Q: Which surface of the target, a YbaB/EbfC family nucleoid-associated protein from unclassified Spirochaetota, does this 86-residue minibinder cover?

Target, possibly one domain of the protein: MKMNPLDLLKNLNIEELKKKSDEMVSRLKEITVTGEAGSGFVKVTINGEFTIISIEYEDNDFIRNDIPTFRDLIILAQNDAVAKMRQEIQRKFSTNLIPGLF

Starting binder: MSKAERLYKFFMEELEDLINRPPDEISEKEFLETVYAIMKAMVRAGRLDEEGLKYIIDALEEYKDLPVKEQAKKIAALLKEVYNNN

A model of the two together, with the target as the first chain:
């Protein structure tokens, strides 16, 4: 059966929309990516709500003796994670691999 | 910023990216799916009630015969209006 996507939206009510929103968020929470900086010295893992799950790093003298650089590497790793997550959500969204987005 | 607000902004950016594509690369299906994702984020943020939902759906019906790019521009403005006024 060929369905017009607009016809699917016409019958929505707020209660159904809330249920579908919960399903969307549940699926987004299951997606994780890891951003990196400093040739892998710092790694930040986030989920599909952009929540930080973990920050991992090599504990060495260079990082211990240069706190501003360590801070900058965390920022860069987080930015890398966000870029990767944006791509991952777009890929799953466009392939309809995340049930409950539509 | 709340998680729901972040999701709203993410999907609004997706809609803006779609608007900036060449017209022959803009899918009606992708446009409507993006609107649906935005509405799901709006209700989670407490920014969409039955009146707002009806307003959006009525506009989608009103604009349905326009080129998809034009539909998307009009609907993006409307979504921001509803979000900001609730």
């Amino acid at each position: 059966m060929k369905m017009n996507p607009l016809d699917l939206l016409k019958n929505l009510n707020i209660e159904e929309l809330k249920k579908k929103s919960d399903e969307m968020v549940s699926r987004l929470k299951e997606i994780t990516v890891t951003g990196e900086a400093g040739s892998g010295f710092v790694k930040v893992t986030i989920n599909g709500e952009f929540t930080i799950i973990s920050i991992e790093y090599e504990d060495n003298d260079f990082i211990r003796n240069d706190i501003p650089t360590f801070r900058d590497l965390i920022i860069l790793a987080q930015n890398d994670a966000v870029a990767k997550m944006r791509q991952e959500i777009q890929r799953k969204f466009s392939t309809n691999l995340i049930p409950g987005l539509f | 910023m709340s998680k729901a607000e972040r999701l709203y902004k993410f999907f609004m950016e997706e809609l803006e990216d779609l608007i900036n594509r060449p017209p022959d690369e803009i899918s009606e299906k992708e446009f409507l799916e993006t609107v649906y994702a935005i509405m799901k984020a709006m209700v989670r943020a407490g920014r969409l009630d039955e009146e707002g939902l009806k307003y959006i759906i009525d506009a989608l019906e009103e604009y349905k015969d326009l080129p998809v790019k034009e539909q998307a521009k009009k609907i993006a403005a409307l979504l921001k209006e509803v979000y900001n006024n609730n």

A: A largely nonpolar one. The binder's helix 1 lies against target Met24, Leu28, Phe50 and Ile89, with salt bridges to Arg86. Helices 2 and 3 cover the target's N-terminal helices, from Pro5 to Val25. Every structure and effect on binding here is a computational prediction, not a measurement. Each mutant is compared with the reference, the best design so far, initially the starting binder.

Q: Binder Ala37 only grazes target Met24 and Phe93. How does p.Ala37Asn affect the bound state?

A: It is predicted to be essentially unaltered. Asn37 grazes the same residues, apparently finding no partner for its amide. Binder Lys40 loses a hydrogen bond to the target's Leu101 backbone, at no evident cost.

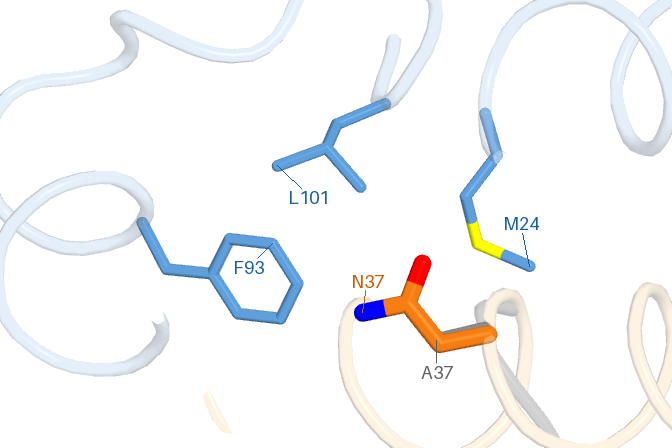
Binder p.Ala37Asn near Met24, Phe93 and Leu101, with the old side chain gray, the new one orange and target residues blue. The close-ups each come from a single predicted structure, whose polar contacts are dashed; the description keeps to bonds found in a majority of the models.

Q: Binder Glu61 touches target Leu6 and forms a salt bridge with Lys10. Good or bad for binding: p.Glu61Asp?

A: Neither, by prediction. The shorter aspartate leaves Leu6 but keeps the salt bridge, which may be all this position needs.

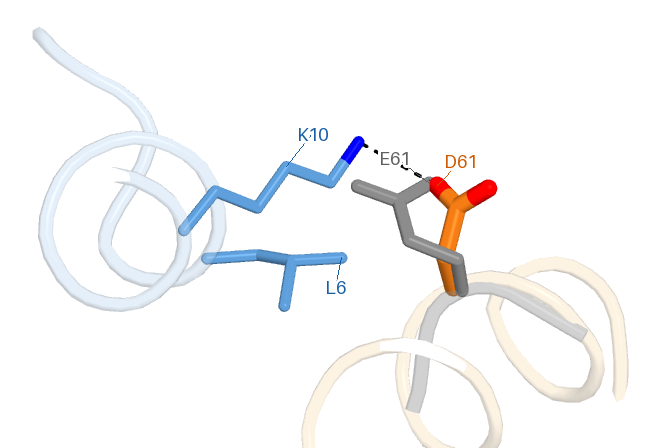
Binder p.Glu61Asp with target Leu6 and Lys10.

Q: Binder Lys64 rests against target Leu6. Is the p.Lys64Arg mutant a weaker or stronger partner?

A: Apparently neither, as modelled. Arginine offers Leu6 a similar long stem, and its positive charge lies near target Lys10 without a clear penalty.

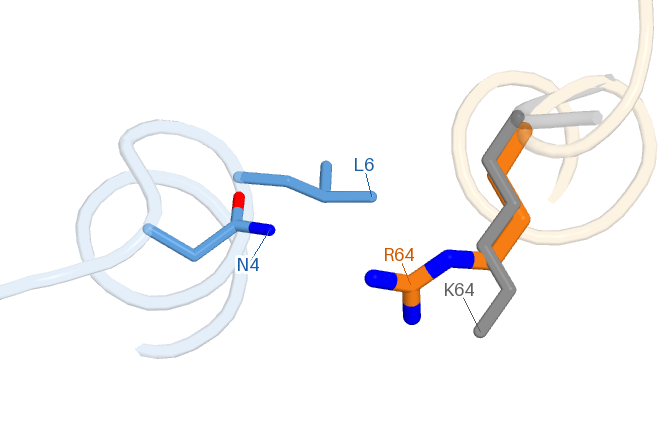
Binder p.Lys64Arg with target Asn4 and Leu6.

Q: Binder Leu53 nestles against target Leu12, Asn13 and Ile14. What does p.Leu53Gln do to the bound state?

A: It is predicted to be greatly destabilised, so Leu53 stays. The mutant cannot be placed reliably on the target, leaving no contacts to explain the loss. This particular design may depend on nonpolar packing there.

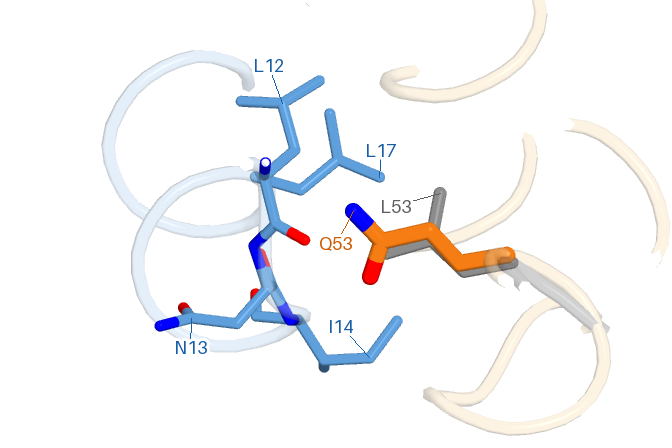
Binder p.Leu53Gln, laid onto the reference pose, with target Leu12, Asn13, Ile14 and Leu17.

Q: Binder Met39 touches target Leu17, while Lys40 lies along Leu17, Lys20, Ser21 and Met24. Is p.Met39Tyr/p.Lys40Trp good or bad for binding?

A: Bad, according to the prediction, and both mutations are dropped. Tyr39 reaches target Leu9, Leu12 and Leu17, but Trp40 keeps only Ser21 and Met24 and loses lysine's hydrogen bonds. Two large rings may fit poorly together, though neither can be blamed individually.

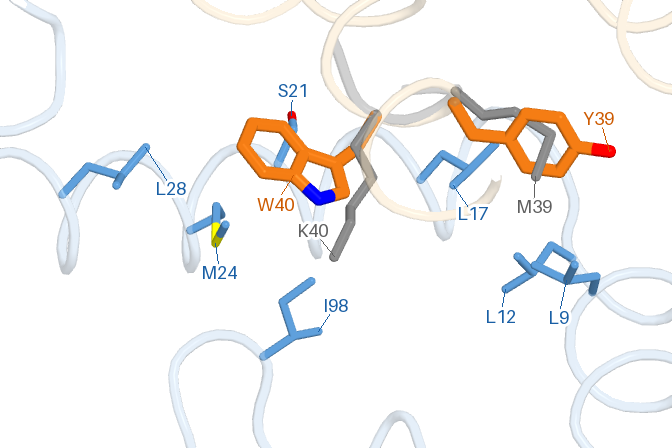
Binder p.Met39Tyr/p.Lys40Trp with target Leu9, Leu12, Leu17, Ser21 and Met24.

Q: Binder Glu33 hardly reaches target Phe93 and Phe102, and Lys40 has the contacts just described. Does p.Glu33Arg/p.Lys40Leu make a weaker or stronger partner?

A: A stronger one, the prediction suggests, and it becomes the reference. Arg33 lies against both phenylalanines and hydrogen-bonds to the Phe102 backbone. Leu40 keeps lysine's packing and its backbone hydrogen bond to target Ser21, giving up the bond to Leu101. Binder Lys29 and Leu32 also gain contact with Phe102, and Ala37 with Phe93. Covering the rings may help, as may removing a charge from between target Leu17 and Met24, but the credit cannot be divided.

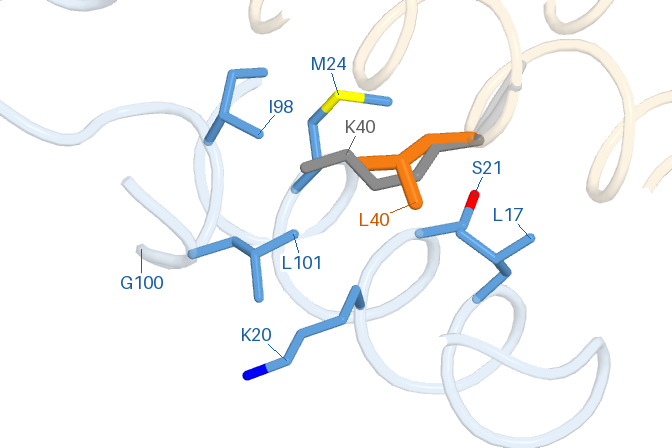
Binder p.Lys40Leu with target Leu17, Lys20, Ser21 and Met24.

Q: Binder Lys29 now leans on target Phe102. What is the impact of p.Lys29Glu on the bound state?

A: The computed stability is about the same. Glu29 only skims the ring, and binder Arg33 loses its hydrogen bond to the Phe102 backbone, so both interactions seem dispensable.

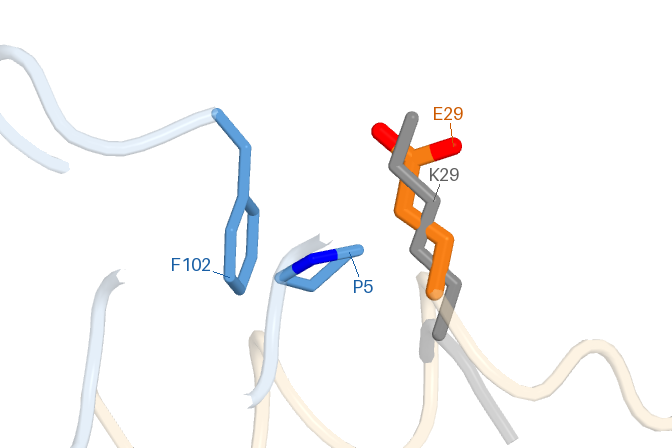
Binder p.Lys29Glu with target Pro5 and Phe102.

Q: Binder Leu7 sits against target Leu28. Good or bad for binding: p.Leu7Val?

A: Good, by prediction, and Val7 joins the reference. It keeps Leu28 and adds target Glu49, while binder Arg6 gains contact with Phe50 and a hydrogen bond to Thr51. The smaller side chain probably lets helix 1 settle against that target loop. Binder Arg44 also ends up near the like charge of target Lys29.

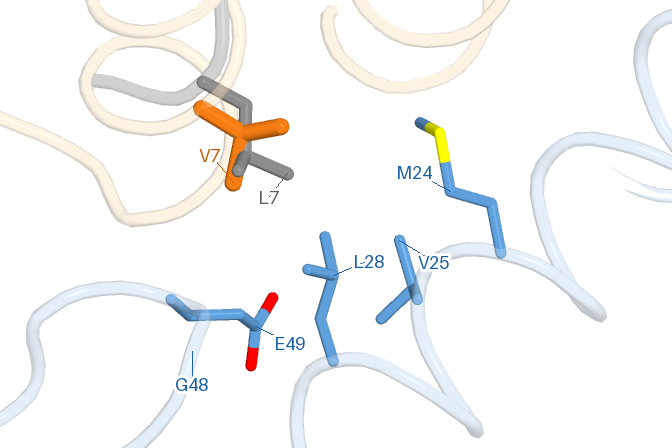
Binder p.Leu7Val with target Met24, Val25, Leu28, Gly48 and Glu49.

Q: Binder Arg44 also touches target Val25 and forms a salt bridge with Asp22. Is p.Arg44Tyr a weaker or stronger partner?

A: Stronger, it appears from the model, so Tyr44 is carried forward. The salt bridge goes, but so does the likely repulsion from target Lys29. Tyrosine covers Val25 and hydrogen-bonds to target Glu49, and binder Phe11 gains contact with Ile98. A neutral ring with a polar tip plausibly suits a nonpolar spot surrounded by mixed charges.

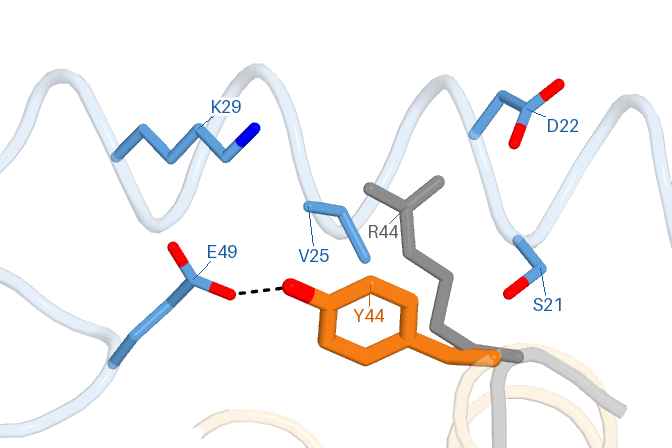
Binder p.Arg44Tyr with target Asp22, Val25, Lys29 and Glu49.

Q: Binder Phe10 contacts target Phe50, Arg86 and Ile89, and Leu53 now meets Asn13, Ile14 and Leu17. How does the bound state respond to p.Phe10Leu/p.Leu53Phe?

A: It is modelled as about equally stable, and the reference stands. Leu10 keeps the same partners, while Phe53 trades target Ile14 for Leu12. Binder Arg6 loses its hydrogen bonds to the target loop, but Lys3 gains one to Thr51. Both mutated sites may accept different nonpolar shapes, unless opposing effects cancel.

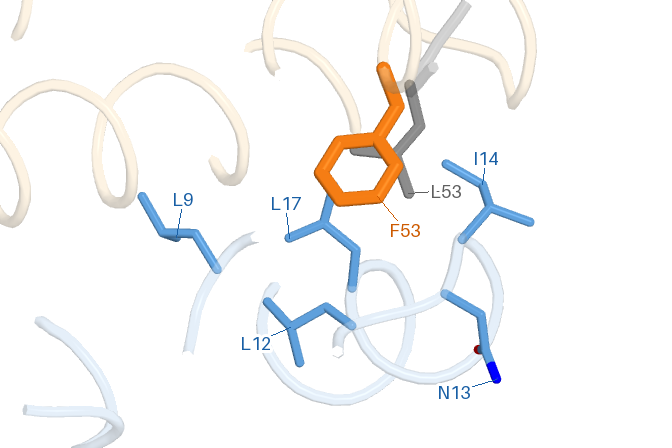
Binder p.Leu53Phe with target Leu12, Asn13, Ile14 and Leu17.

Q: Binder Glu13 forms a salt bridge with target Arg86. Does p.Glu13Asp help or harm binding?

A: Neither is predicted. Aspartate keeps the bridge, suggesting that charge matters more here than length.

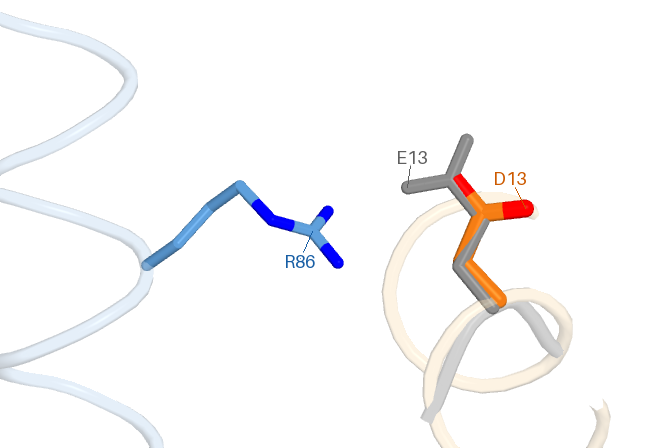
Binder p.Glu13Asp with target Arg86.

Q: Binder Asp49, in a loop, just brushes target Ile14. Is p.Asp49Glu a weaker or stronger partner?

A: Apparently neither, as computed. The longer side chain still only brushes Ile14, so the position seems peripheral. Some binder contacts with target Ile98 and Pro99 disappear without evident cost.

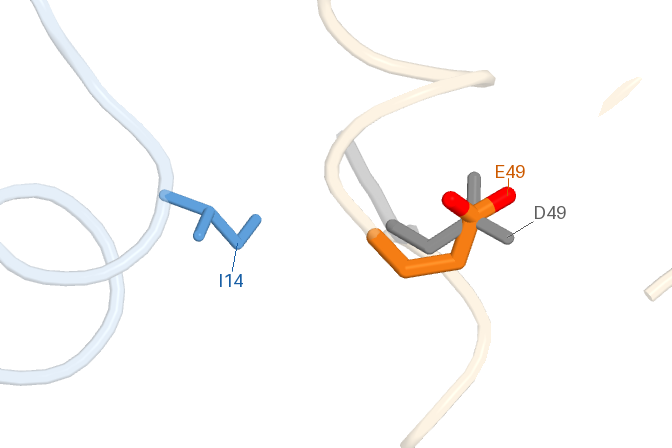
Binder p.Asp49Glu with target Ile14.

Q: Binder Val43 touches target Leu17, Lys18 and Ser21, and Leu53 lies against Asn13, Ile14 and Leu17. How would you characterise the bound state with p.Val43Leu/p.Leu53Gln?

A: As practically unaltered in the prediction, so neither mutation is kept. Leu43 adds target Ile14, while Gln53 touches Ile14 and Leu17 and hydrogen-bonds to the Leu12 backbone. The same glutamine was predicted to be very damaging in the starting binder. Leu43 may compensate, or the mutations adopted since may make the interface more forgiving.

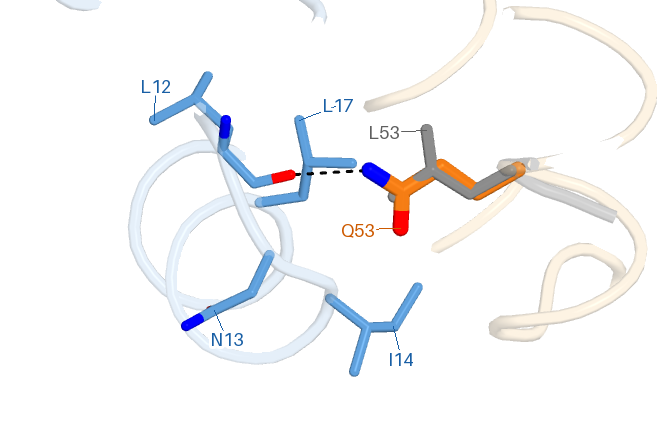
Binder p.Leu53Gln with target Leu12, Asn13, Ile14 and Leu17.

Q: Binder Lys3 lies against target Glu49. Good or bad for binding: p.Lys3Tyr?

A: Bad, as modelled, and Lys3 stays. Tyr3 touches target Gly48 and Glu49 and hydrogen-bonds to the Gly48 backbone. However, binder Arg6 loses its bonds to Thr51 and the Glu49 backbone, and Val7 leaves Glu49. Those losses also occurred with p.Phe10Leu/p.Leu53Phe, so they are an incomplete explanation. Removing a positive charge beside the glutamate may contribute.

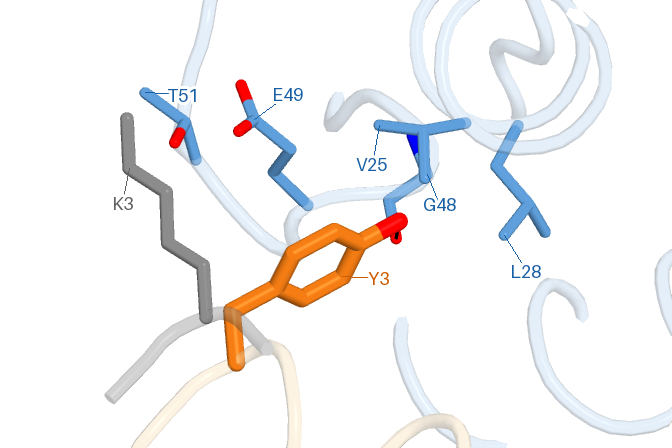
Binder p.Lys3Tyr with target Gly48, Glu49 and Thr51.

Q: Binder Tyr44 spans target Val25 and Glu49, and Leu60 touches Leu6. Is p.Tyr44Thr/p.Leu60Ala a weaker or stronger partner?

A: Far weaker, the prediction says, and the reference is retained. The binder shifts on the target. Thr44 meets Asp22 and hydrogen-bonds to Ser21 instead of reaching Val25 and Glu49, while Ala60 still touches Leu6. Hydrogen bonds from helix 1 to target Thr51 and Gln90 vanish. Shrinking two separate supports probably loosens the fit, but their shares are unknown.

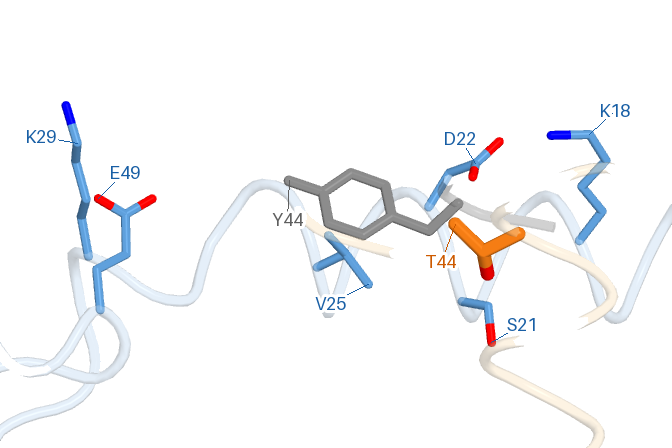
Binder p.Tyr44Thr with target Ser21, Asp22, Val25 and Glu49.

Q: Binder Arg33 covers target Phe93, Ser94 and Phe102, and Val43 meets Leu17, Lys18 and Ser21. What happens to the bound state with p.Arg33Met/p.Val43Trp?

A: Its predicted stability hardly moves, and the reference is unchanged. Met33 keeps both phenylalanines and exchanges Ser94 for Leu101, while Trp43 adds target Ile14. Position 33 may need a long side chain more than a charge, and position 43 seems to have room to spare.

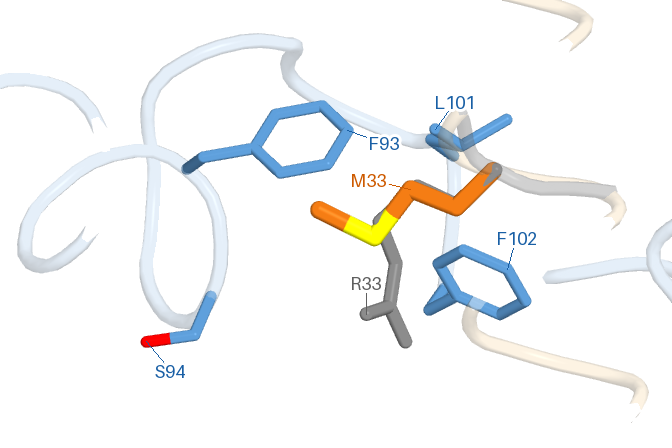
Binder p.Arg33Met with target Phe93, Ser94, Leu101 and Phe102.

Q: Binder Ala41 scarcely contacts target Met24, and Lys64 rests on Leu6. Is p.Ala41Leu/p.Lys64Leu good or bad for binding?

A: It is predicted to be bad, and is not kept. Leu41 does reach Met24, but Leu64 only grazes target Asn4 and Leu6. Binder Val7 loses contact with Leu28, Phe11 with Ile98, and Lys29 with Phe102. Extra bulk at 41 may displace its neighbours, although the mutation at 64 could also be responsible.

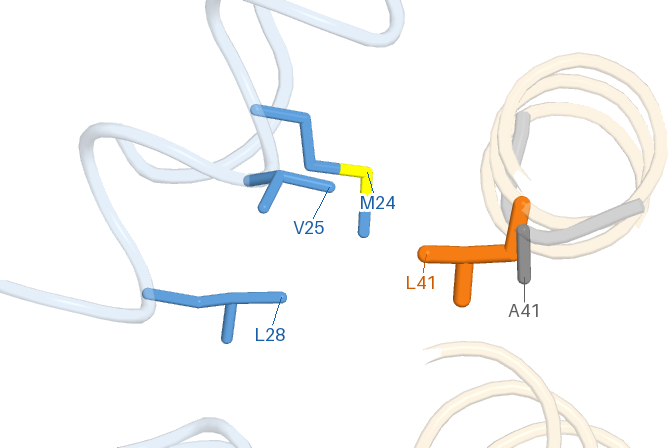
Binder p.Ala41Leu with target Met24, Val25 and Leu28.

Q: Which design is best overall?

A: The one carrying p.Leu7Val/p.Glu33Arg/p.Lys40Leu/p.Arg44Tyr. Its predicted binding is far better than the starting binder's, and its interface is modelled with confidence.

Final binder: MSKAERVYKFFMEELEDLINRPPDEISEKEFLRTVYAIMLAMVYAGRLDEEGLKYIIDALEEYKDLPVKEQAKKIAALLKEVYNNN

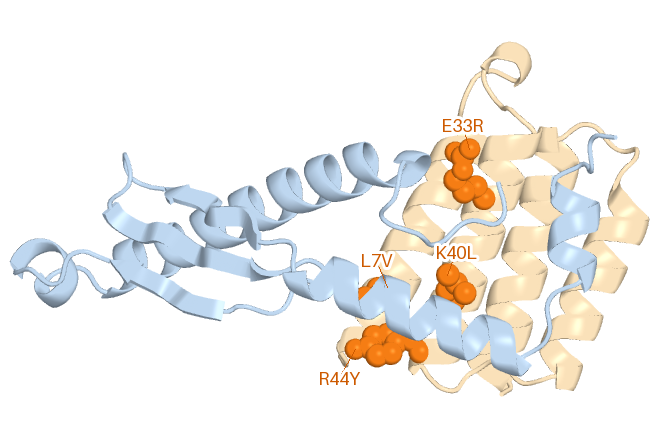
The final complex, with the target pale blue, the binder pale orange and side chains that differ from the start as orange spheres.

Q: What does this target want from a binder?

A: The predictions favor broad nonpolar coverage with polar partners around it. Binder Phe10 and Phe11 cover target Phe50, Met24, Ile89 and Phe93, while Leu32, Tyr36, Leu53, Ile57 and Leu60 line the N-terminal stretch from Pro5 to Leu17. Many of these were never varied, so their role is inferred from contacts.

The clearest preferences are a compact valine at binder position 7, against target Leu28, and tyrosine at 44, reaching Val25 and Glu49. Leucine at 40 and a long side chain at 33, over target Phe93 and Phe102, are favored as a pair. Acidic residues at binder positions 13 and 14 complement target Arg86, and one at 61 complements Lys10. Aspartate serves as well as glutamate at 13 and 61.

The predictions disfavor tyrosine at binder position 3, large rings at 39 and 40 together, shrinking 44 and 60 together, and leucines at 41 and 64 together. A nonpolar residue is the safer choice at 53, where tolerance of glutamine depends on the rest of the binder.